How does a small helical protein grip a site made largely of loops? Our target is the pilus assembly protein PilZ from Cellvibrionales, and its site mixes greasy side chains, exposed backbone and charges of both signs. A binder has to cover the first while paying for the water it strips from the others.

The target sequence is: MKNNGGGIRSGILNLSLQSVEELYSCYMPFLKNSGLFIPTRKQFSLGDDVFVLLELLEETDKIPLTGKIVWISPVGSSGHRRQGVGIEFPDETSEMLVSKIETHLAGLLSSDRPTYTL

The starting binder, 83 residues long, is: QKHYFRLSEKEEKELDKIVDEFMKGGGGKIKKLILALLSKYAPKDPKQFVEYYSRFDFKKVNKERFKRNLIENLMILRAEKQQ

The predicted pose of the binder on its target:
Amino acid sequence: MKNNGGGIRSGILNLSLQSVEELYSCYMPFLKNSGLFIPTRKQFSLGDDVFVLLELLEETDKIPLTGKIVWISPVGSSGHRRQGVGIEFPDETSEMLVSKIETHLAGLLSSDRPTYTL
Amino acid sequence: QKHYFRLSEKEEKELDKIVDEFMKGGGGKIKKLILALLSKYAPKDPKQFVEYYSRFDFKKVNKERFKRNLIENLMILRAEKQQ
Repeated sequence: MKNNGGGIRSGILNLSLQSVEELYSCYMPFLKNSGLFIPTRKQFSLGDDVFVLLELLEETDKIPLTGKIVWISPVGSSGHRRQGVGIEFPDETSEMLVSKIETHLAGLLSSDRPTYTL
Repeated sequence: QKHYFRLSEKEEKELDKIVDEFMKGGGGKIKKLILALLSKYAPKDPKQFVEYYSRFDFKKVNKERFKRNLIENLMILRAEKQQ
């Protein structure tokens, strides 16, 4: 029985990515649907569904998206890692989100620099 | 106030074996090996973690970073159990 997962964890996570380097650091292309890392001190469980408002670079409209928590980085993570959670994009919206993100990343997609995750 | 624990030498060898099977491209074995690891070290709802590790495209995953992440997730589960 999951006390913390007894219902849909409500609330809005805000993610503001103001540079392509920060977008790269948060992007999780190694997931089957891809995903985003969200730095936050809020506590979640794996499998929680969340709603995210994404501010993506110079785009004027915030992008609402949903995701499922598939990654947790705890307090005290070292190196390039930060405390936060990673979400995987839903099947229905993954292609659109990936296309938009990868258009912004362009050549940075091939970088071997560390990210906040893998 | 971190609640990290260390894996025993036996546990580390078992983890290394599972990661090595991933890197050999044993895709059909990956789910079974993750299940065995999680049911041993994370008895509270291990099925959830099997599903999420199966979400990775391991052609794009750094081996050492994956191993570290797996250990960190096991520590989180152990810390939650102690609460």

Every structure and every change in binding here is a prediction, and none has been measured. Each trial is compared with the baseline, the best design so far.

We begin with three replacements, Y4F, F56H and R65W. The binder's Y4 has no lasting contact with the target. Its F56, in a loop, lies against the target's F30, L31, W71 and L118, and its R65, in helix 4, touches L118 and hydrogen bonds to that residue's backbone. The variant ranks worse and cannot be placed reliably on the target. A more polar ring at 56 and the loss of the arginine are both plausible causes.

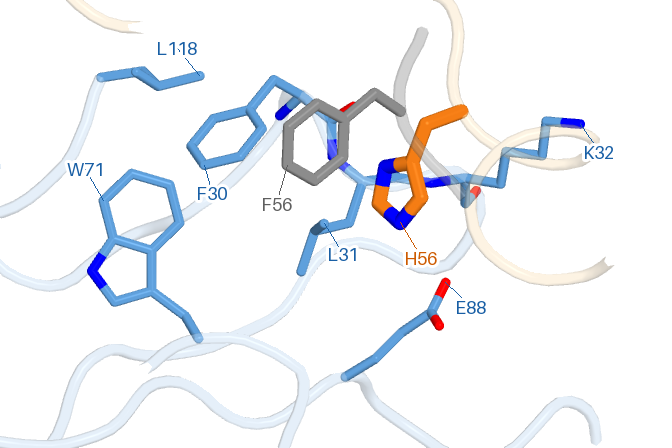
F56H, with the variant laid onto the earlier pose near target F30, L31, W71 and L118; old side chains are gray, new ones orange and target residues blue. These views use one predicted model apiece and draw its polar contacts as dashes; some don't hold up in repeat predictions, and the text doesn't count them.

Trial 2 makes F56V alone, changing the ring that sits in that hydrophobic cluster. It scores below the baseline, again without a dependable pose. Valine is greasy too, so we can infer that greasiness is not enough and that the position needs the reach and broad face of phenylalanine.

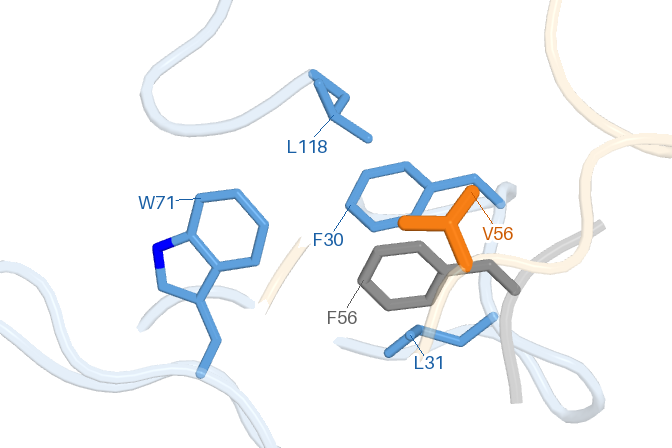
F56V beside target F30, L31, W71 and L118.

Trial 3 pairs D45N, at a loop position with no regular target contact, with R65Y, at the arginine that holds the target's L118. The pair is predicted to weaken binding, and the complex is uncertain. Tyrosine may be too rigid to reproduce the arginine's backbone hydrogen bond, although D45N could contribute.

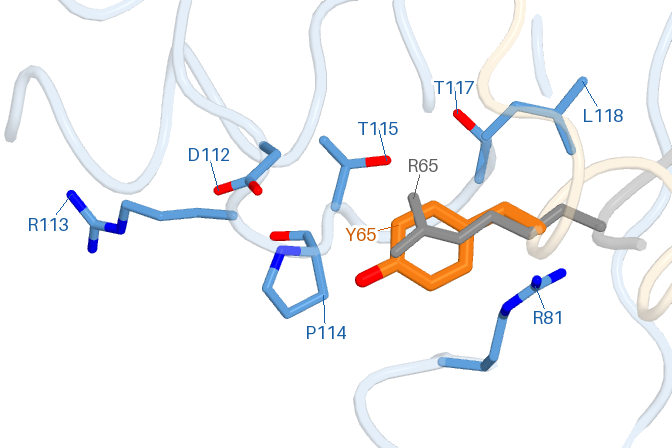
R65Y with target R81, D112, R113, P114 and L118.

Next come D45E, R55T and E72F. While D45 is out of contact, the binder's R55, in helix 3, forms a salt bridge with the target's E88 and a main-chain hydrogen bond with K32. The binder's E72, in helix 4, pairs with the target's R81. This design ranks worse, and no trustworthy pose emerges. Neither threonine nor phenylalanine can form a salt bridge, a likely cost, though we cannot divide it among the replacements.

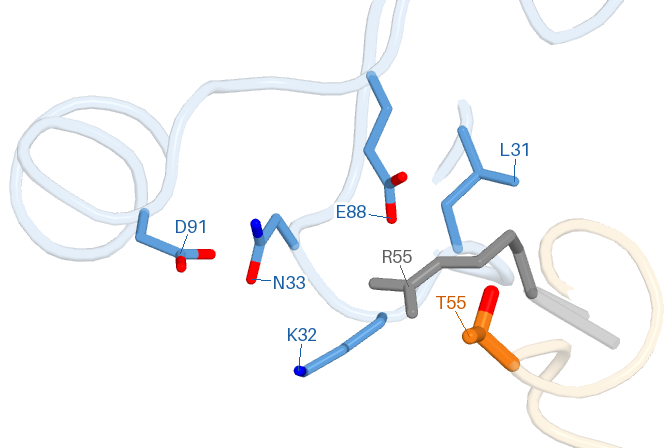
R55T near target K32, N33 and E88.

Trial 5 combines Y4F, D57E and R65Y. The position new to us is the binder's D57, a loop residue whose backbone bonds to the backbone of the target's F30; Y4 has no steady partner, and R65 holds L118. We expect a weaker binder, and its placement is unresolved. Every aromatic replacement at 65 so far has accompanied a setback, but always alongside other changes.

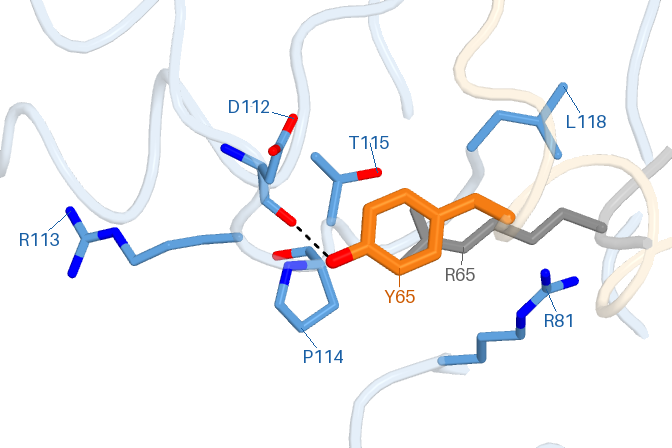
R65Y with target D112, P114 and L118.

In trial 6 we have H3R, Y52A and N69H. The binder's H3 has no stable contact, Y52 in helix 3 rests on the target's L46 and V70, and N69 in helix 4 only grazes W71, R81 and L118. The design ranks better, and all three replacements enter the baseline. A52 still touches L46 and V70, H69 now packs against W71, and R3 shows no steady contact in this comparison. Elsewhere, the binder's V61 reaches F30 and R65 bonds to the backbone of D112, while F56 leaves L118. Perhaps alanine lets the helix sit closer, or histidine gives the tryptophan a better partner; the trial does not separate these ideas.

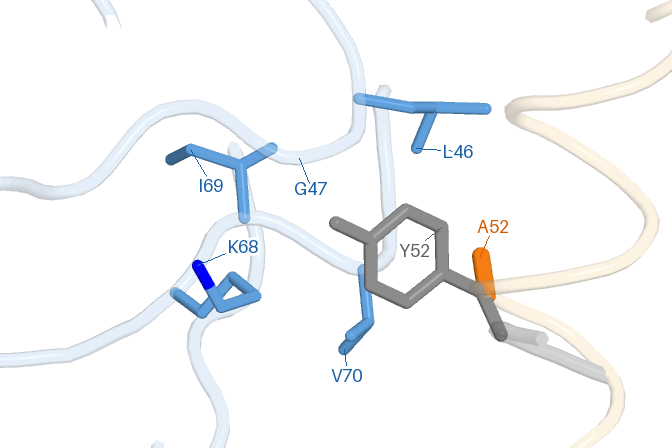
Y52A beside target L46 and V70.

From there we try K60R, R65K and F66I. The binder's K60 leans on the target's F30, R65 bonds to the backbones of D112 and L118 and packs against P114 and L118, and F66 just brushes L118. The result scores below the baseline. R60 bonds to the backbones of P29 and L31, and F56 regains L118. K65 keeps its bond to L118 but loses the one to D112, along with the P114 contact. I66 has no steady partner, and the binder's S54 loses its bond to K32. Lysine may bridge less well than arginine's broad guanidinium group, though any of these replacements could be responsible.

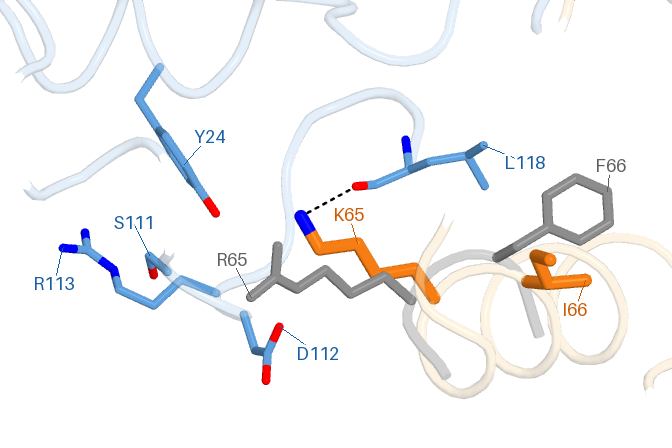
R65K and F66I, with the old binder laid onto the new pose, near target D112, R113 and L118.

Trial 8 brings D57F and H69L, changing the binder residue bonded to the backbone of the target's F30 and the one resting on W71. It ranks far worse, with no credible pose. Both replacements trade a polar side chain for a hydrophobic one, so simply adding grease here appears not to help.

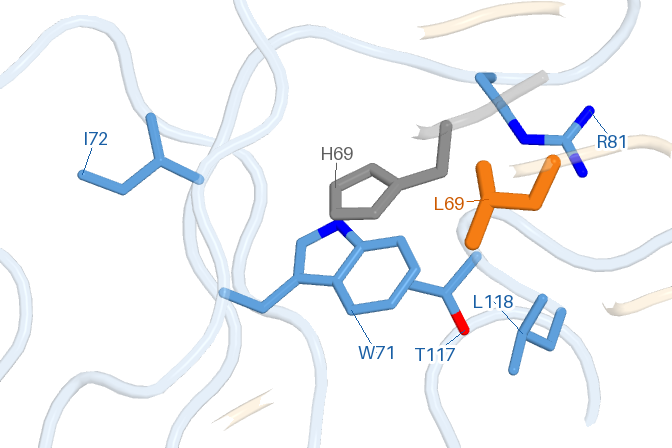
H69L near target W71, R81 and L118.

Now consider V61M with R68A. The binder's V61, in the loop before helix 4, touches the target's F30 and L118, while R68 in that helix has no persistent contact. This is expected to be a stronger binder, and it becomes the baseline. M61 keeps both partners, A68 lightly touches the target's R81, and S54's bond to K32 is lost. The longer methionine may fill the hydrophobic patch better, or removing a positive charge near R81 may ease repulsion.

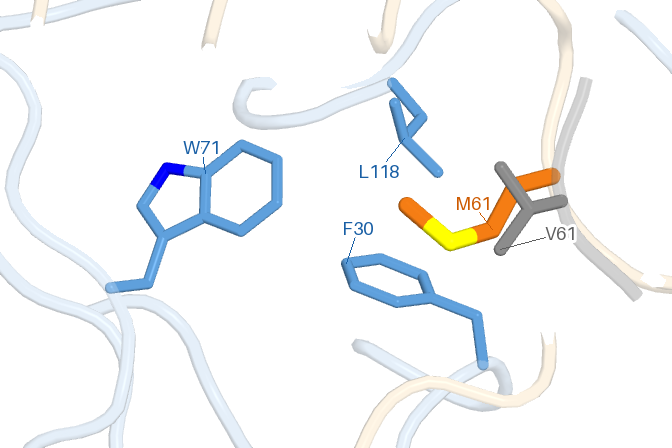
V61M among target F30, W71 and L118.

Trial 10 makes R55N and D57Q. The old residues bond through their backbones to the target's K32 and F30, respectively, and R55 also packs against K32 and pairs with E88. Together the replacements are predicted to weaken binding. Both backbone bonds survive, N55 hydrogen bonds to E88, Q57 spreads over F30, L31 and K32, and the binder's E72 gains a bond to the backbone of S78. These gains may not repay the lost salt bridge, or glutamine may suit the loop less well.

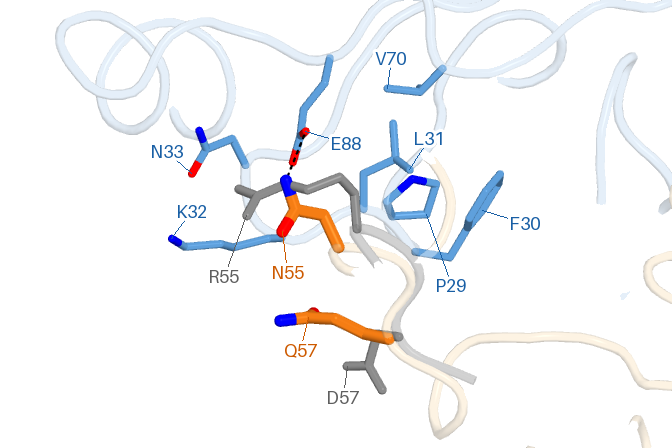
R55N and D57Q near target F30, L31, K32 and E88.

Trial 11 tests F66I on its own, at a binder residue that hardly meets the target's L118. It scores below the baseline. Isoleucine makes the same faint contact, but the neighbouring R65 comes off the target's P114. The phenylalanine may therefore work indirectly, supporting the start of helix 4 and positioning the arginine.

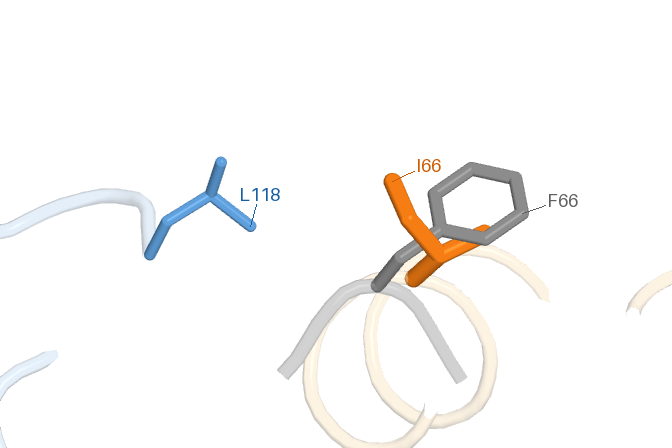
F66I beside target L118.

Another single replacement, R55L, changes the binder's salt-bridge partner for the target's E88, which also lies against K32. The design is expected to be a much weaker binder. Leucine keeps the backbone bond to K32 and still touches E88, but the salt bridge and the packing against K32 disappear. It probably covers the carboxylate without offering a polar partner, which would fit the milder setback of the variant with asparagine here.

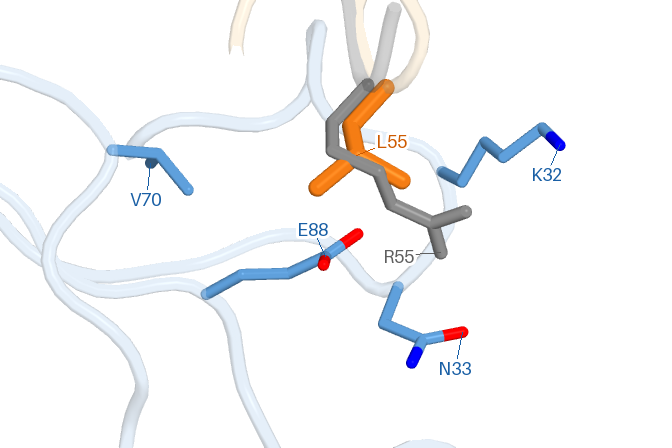
R55L with target K32, N33, V70 and E88.

In trial 13, D57Y alone changes the binder residue whose backbone meets that of the target's F30. It ranks far worse, and the binding arrangement becomes uncertain. The contacts do not explain this, since tyrosine has the same backbone groups. Aspartate may help shape the loop, or complement the target's nearby K32 with little bulk. Either fits the setbacks of variants carrying glutamate, glutamine and phenylalanine here.

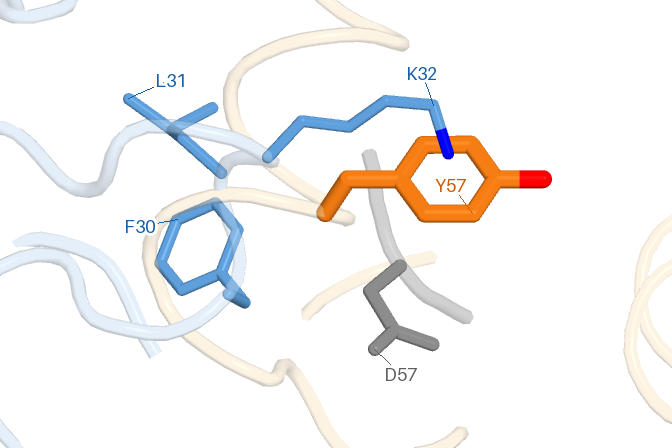
D57Y, with the variant laid onto the earlier pose, near target F30, L31 and K32.

Trial 14 combines R3I, F49L and N62S. In this baseline the binder's R3 touches the target's G76, F49 in helix 3 rests on L46, and the loop residue N62 skims L118. The variant scores below the baseline. L49 still meets L46, but I3 and S62 have no lasting contacts. Small losses at the rim may add up, with no clear culprit.

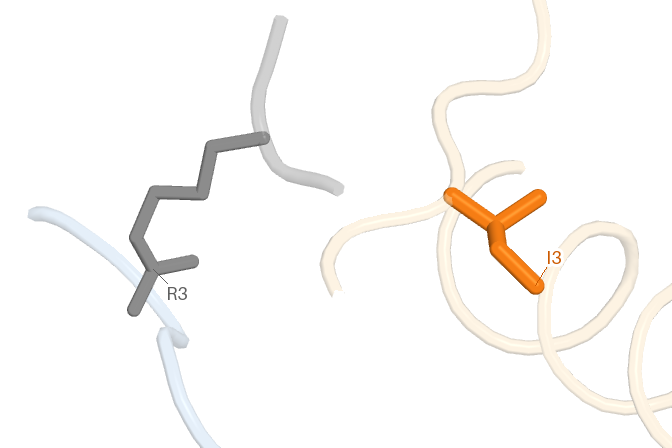
R3I, with the old binder laid onto the new pose and no target residue close enough to draw.

With E72D we shorten a binder side chain that packs against the target's P74 and S77 and pairs with R81. The replacement is predicted to strengthen binding, and we carry it forward. D72 keeps the salt bridge and the P74 contact, and now hydrogen bonds to S77. Elsewhere, the binder's Q48 bonds to the backbone of L46, and M61 reaches W71. The shorter acid probably fits this loop more closely, with less flexibility to give up on binding.

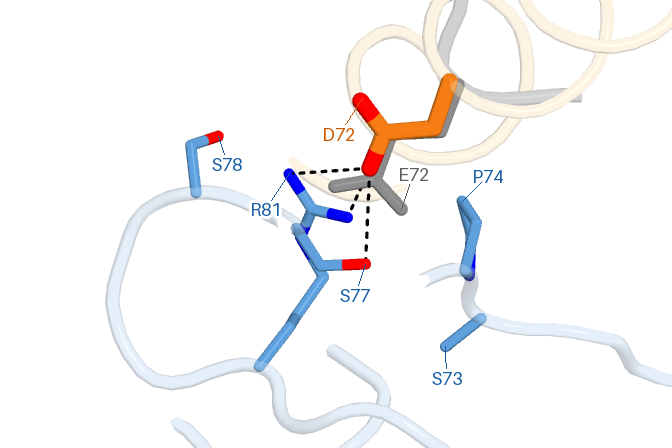
E72D with target P74, S77, S78 and R81.

Trial 16 makes A52G and M61K. The binder's A52 sits on the target's L46 and V70, and M61 on F30, W71 and L118. This design scores far below the baseline. G52 loses its contacts, and K61 abandons the hydrophobic patch for a salt bridge with D112. The binder's Q48 loses its backbone bond and K60 leaves F30, although F56, D72 and N73 gain contacts with F30, S78 and P74, respectively. These gains apparently cannot replace the lost nonpolar packing, and glycine may also loosen helix 3.

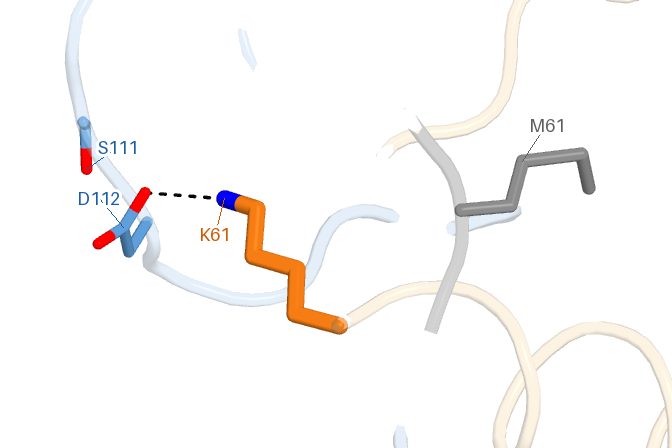
M61K, with the old binder laid onto the new pose, near target S111 and D112.

Trial 17 changes E14L and K17E in helix 1 and Y53N in helix 3, all at positions without steady target contacts. It ranks about the same, so we keep the baseline. The new residues also stay out of contact, yet the pose shifts. The binder's R55 gains V70, R65 exchanges P114 for F30 and W71, and M61 leaves W71 and L118. Gains and losses may roughly cancel.

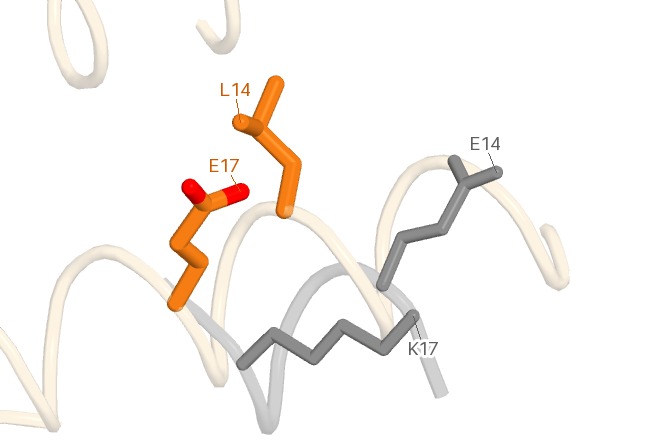
E14L and K17E, with no target residue close enough to draw.

The best design is thus the one from trial 15, carrying H3R, Y52A, V61M, R68A, N69H and E72D. It ranks far better than the start, and its interface is predicted with confidence.

Its sequence is: QKRYFRLSEKEEKELDKIVDEFMKGGGGKIKKLILALLSKYAPKDPKQFVEAYSRFDFKKMNKERFKAHLIDNLMILRAEKQQ

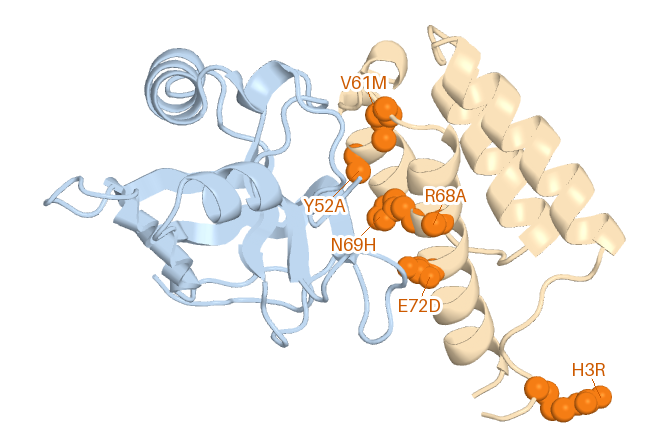
The final complex, with the target pale blue, the binder pale orange and side chains that differ from the start as orange spheres.

So what does this target want? The predictions favor hydrophobic cover for its F30, L31, W71 and L118, supplied by the binder's phenylalanine at 56 and methionine at 61, with histidine at 69 against W71. Alanine at 52 is enough to meet L46 and V70. Around these, they favor arginine at 55 for the target's E88, the short aspartate at 72 for R81 and S77, and arginine at 65 for the backbone of L118. They also favor keeping aspartate at 57 and phenylalanine at 66, which matter more than their side-chain contacts suggest.

Single replacements argue against valine at 56, leucine at 55, tyrosine at 57 and isoleucine at 66. Combined ones, with less certainty, warn against glycine at 52, lysine at 61 and aromatic residues at 65. Overall, the predictions favor well-fitted nonpolar side chains on the greasy patch and matching charges at its edges.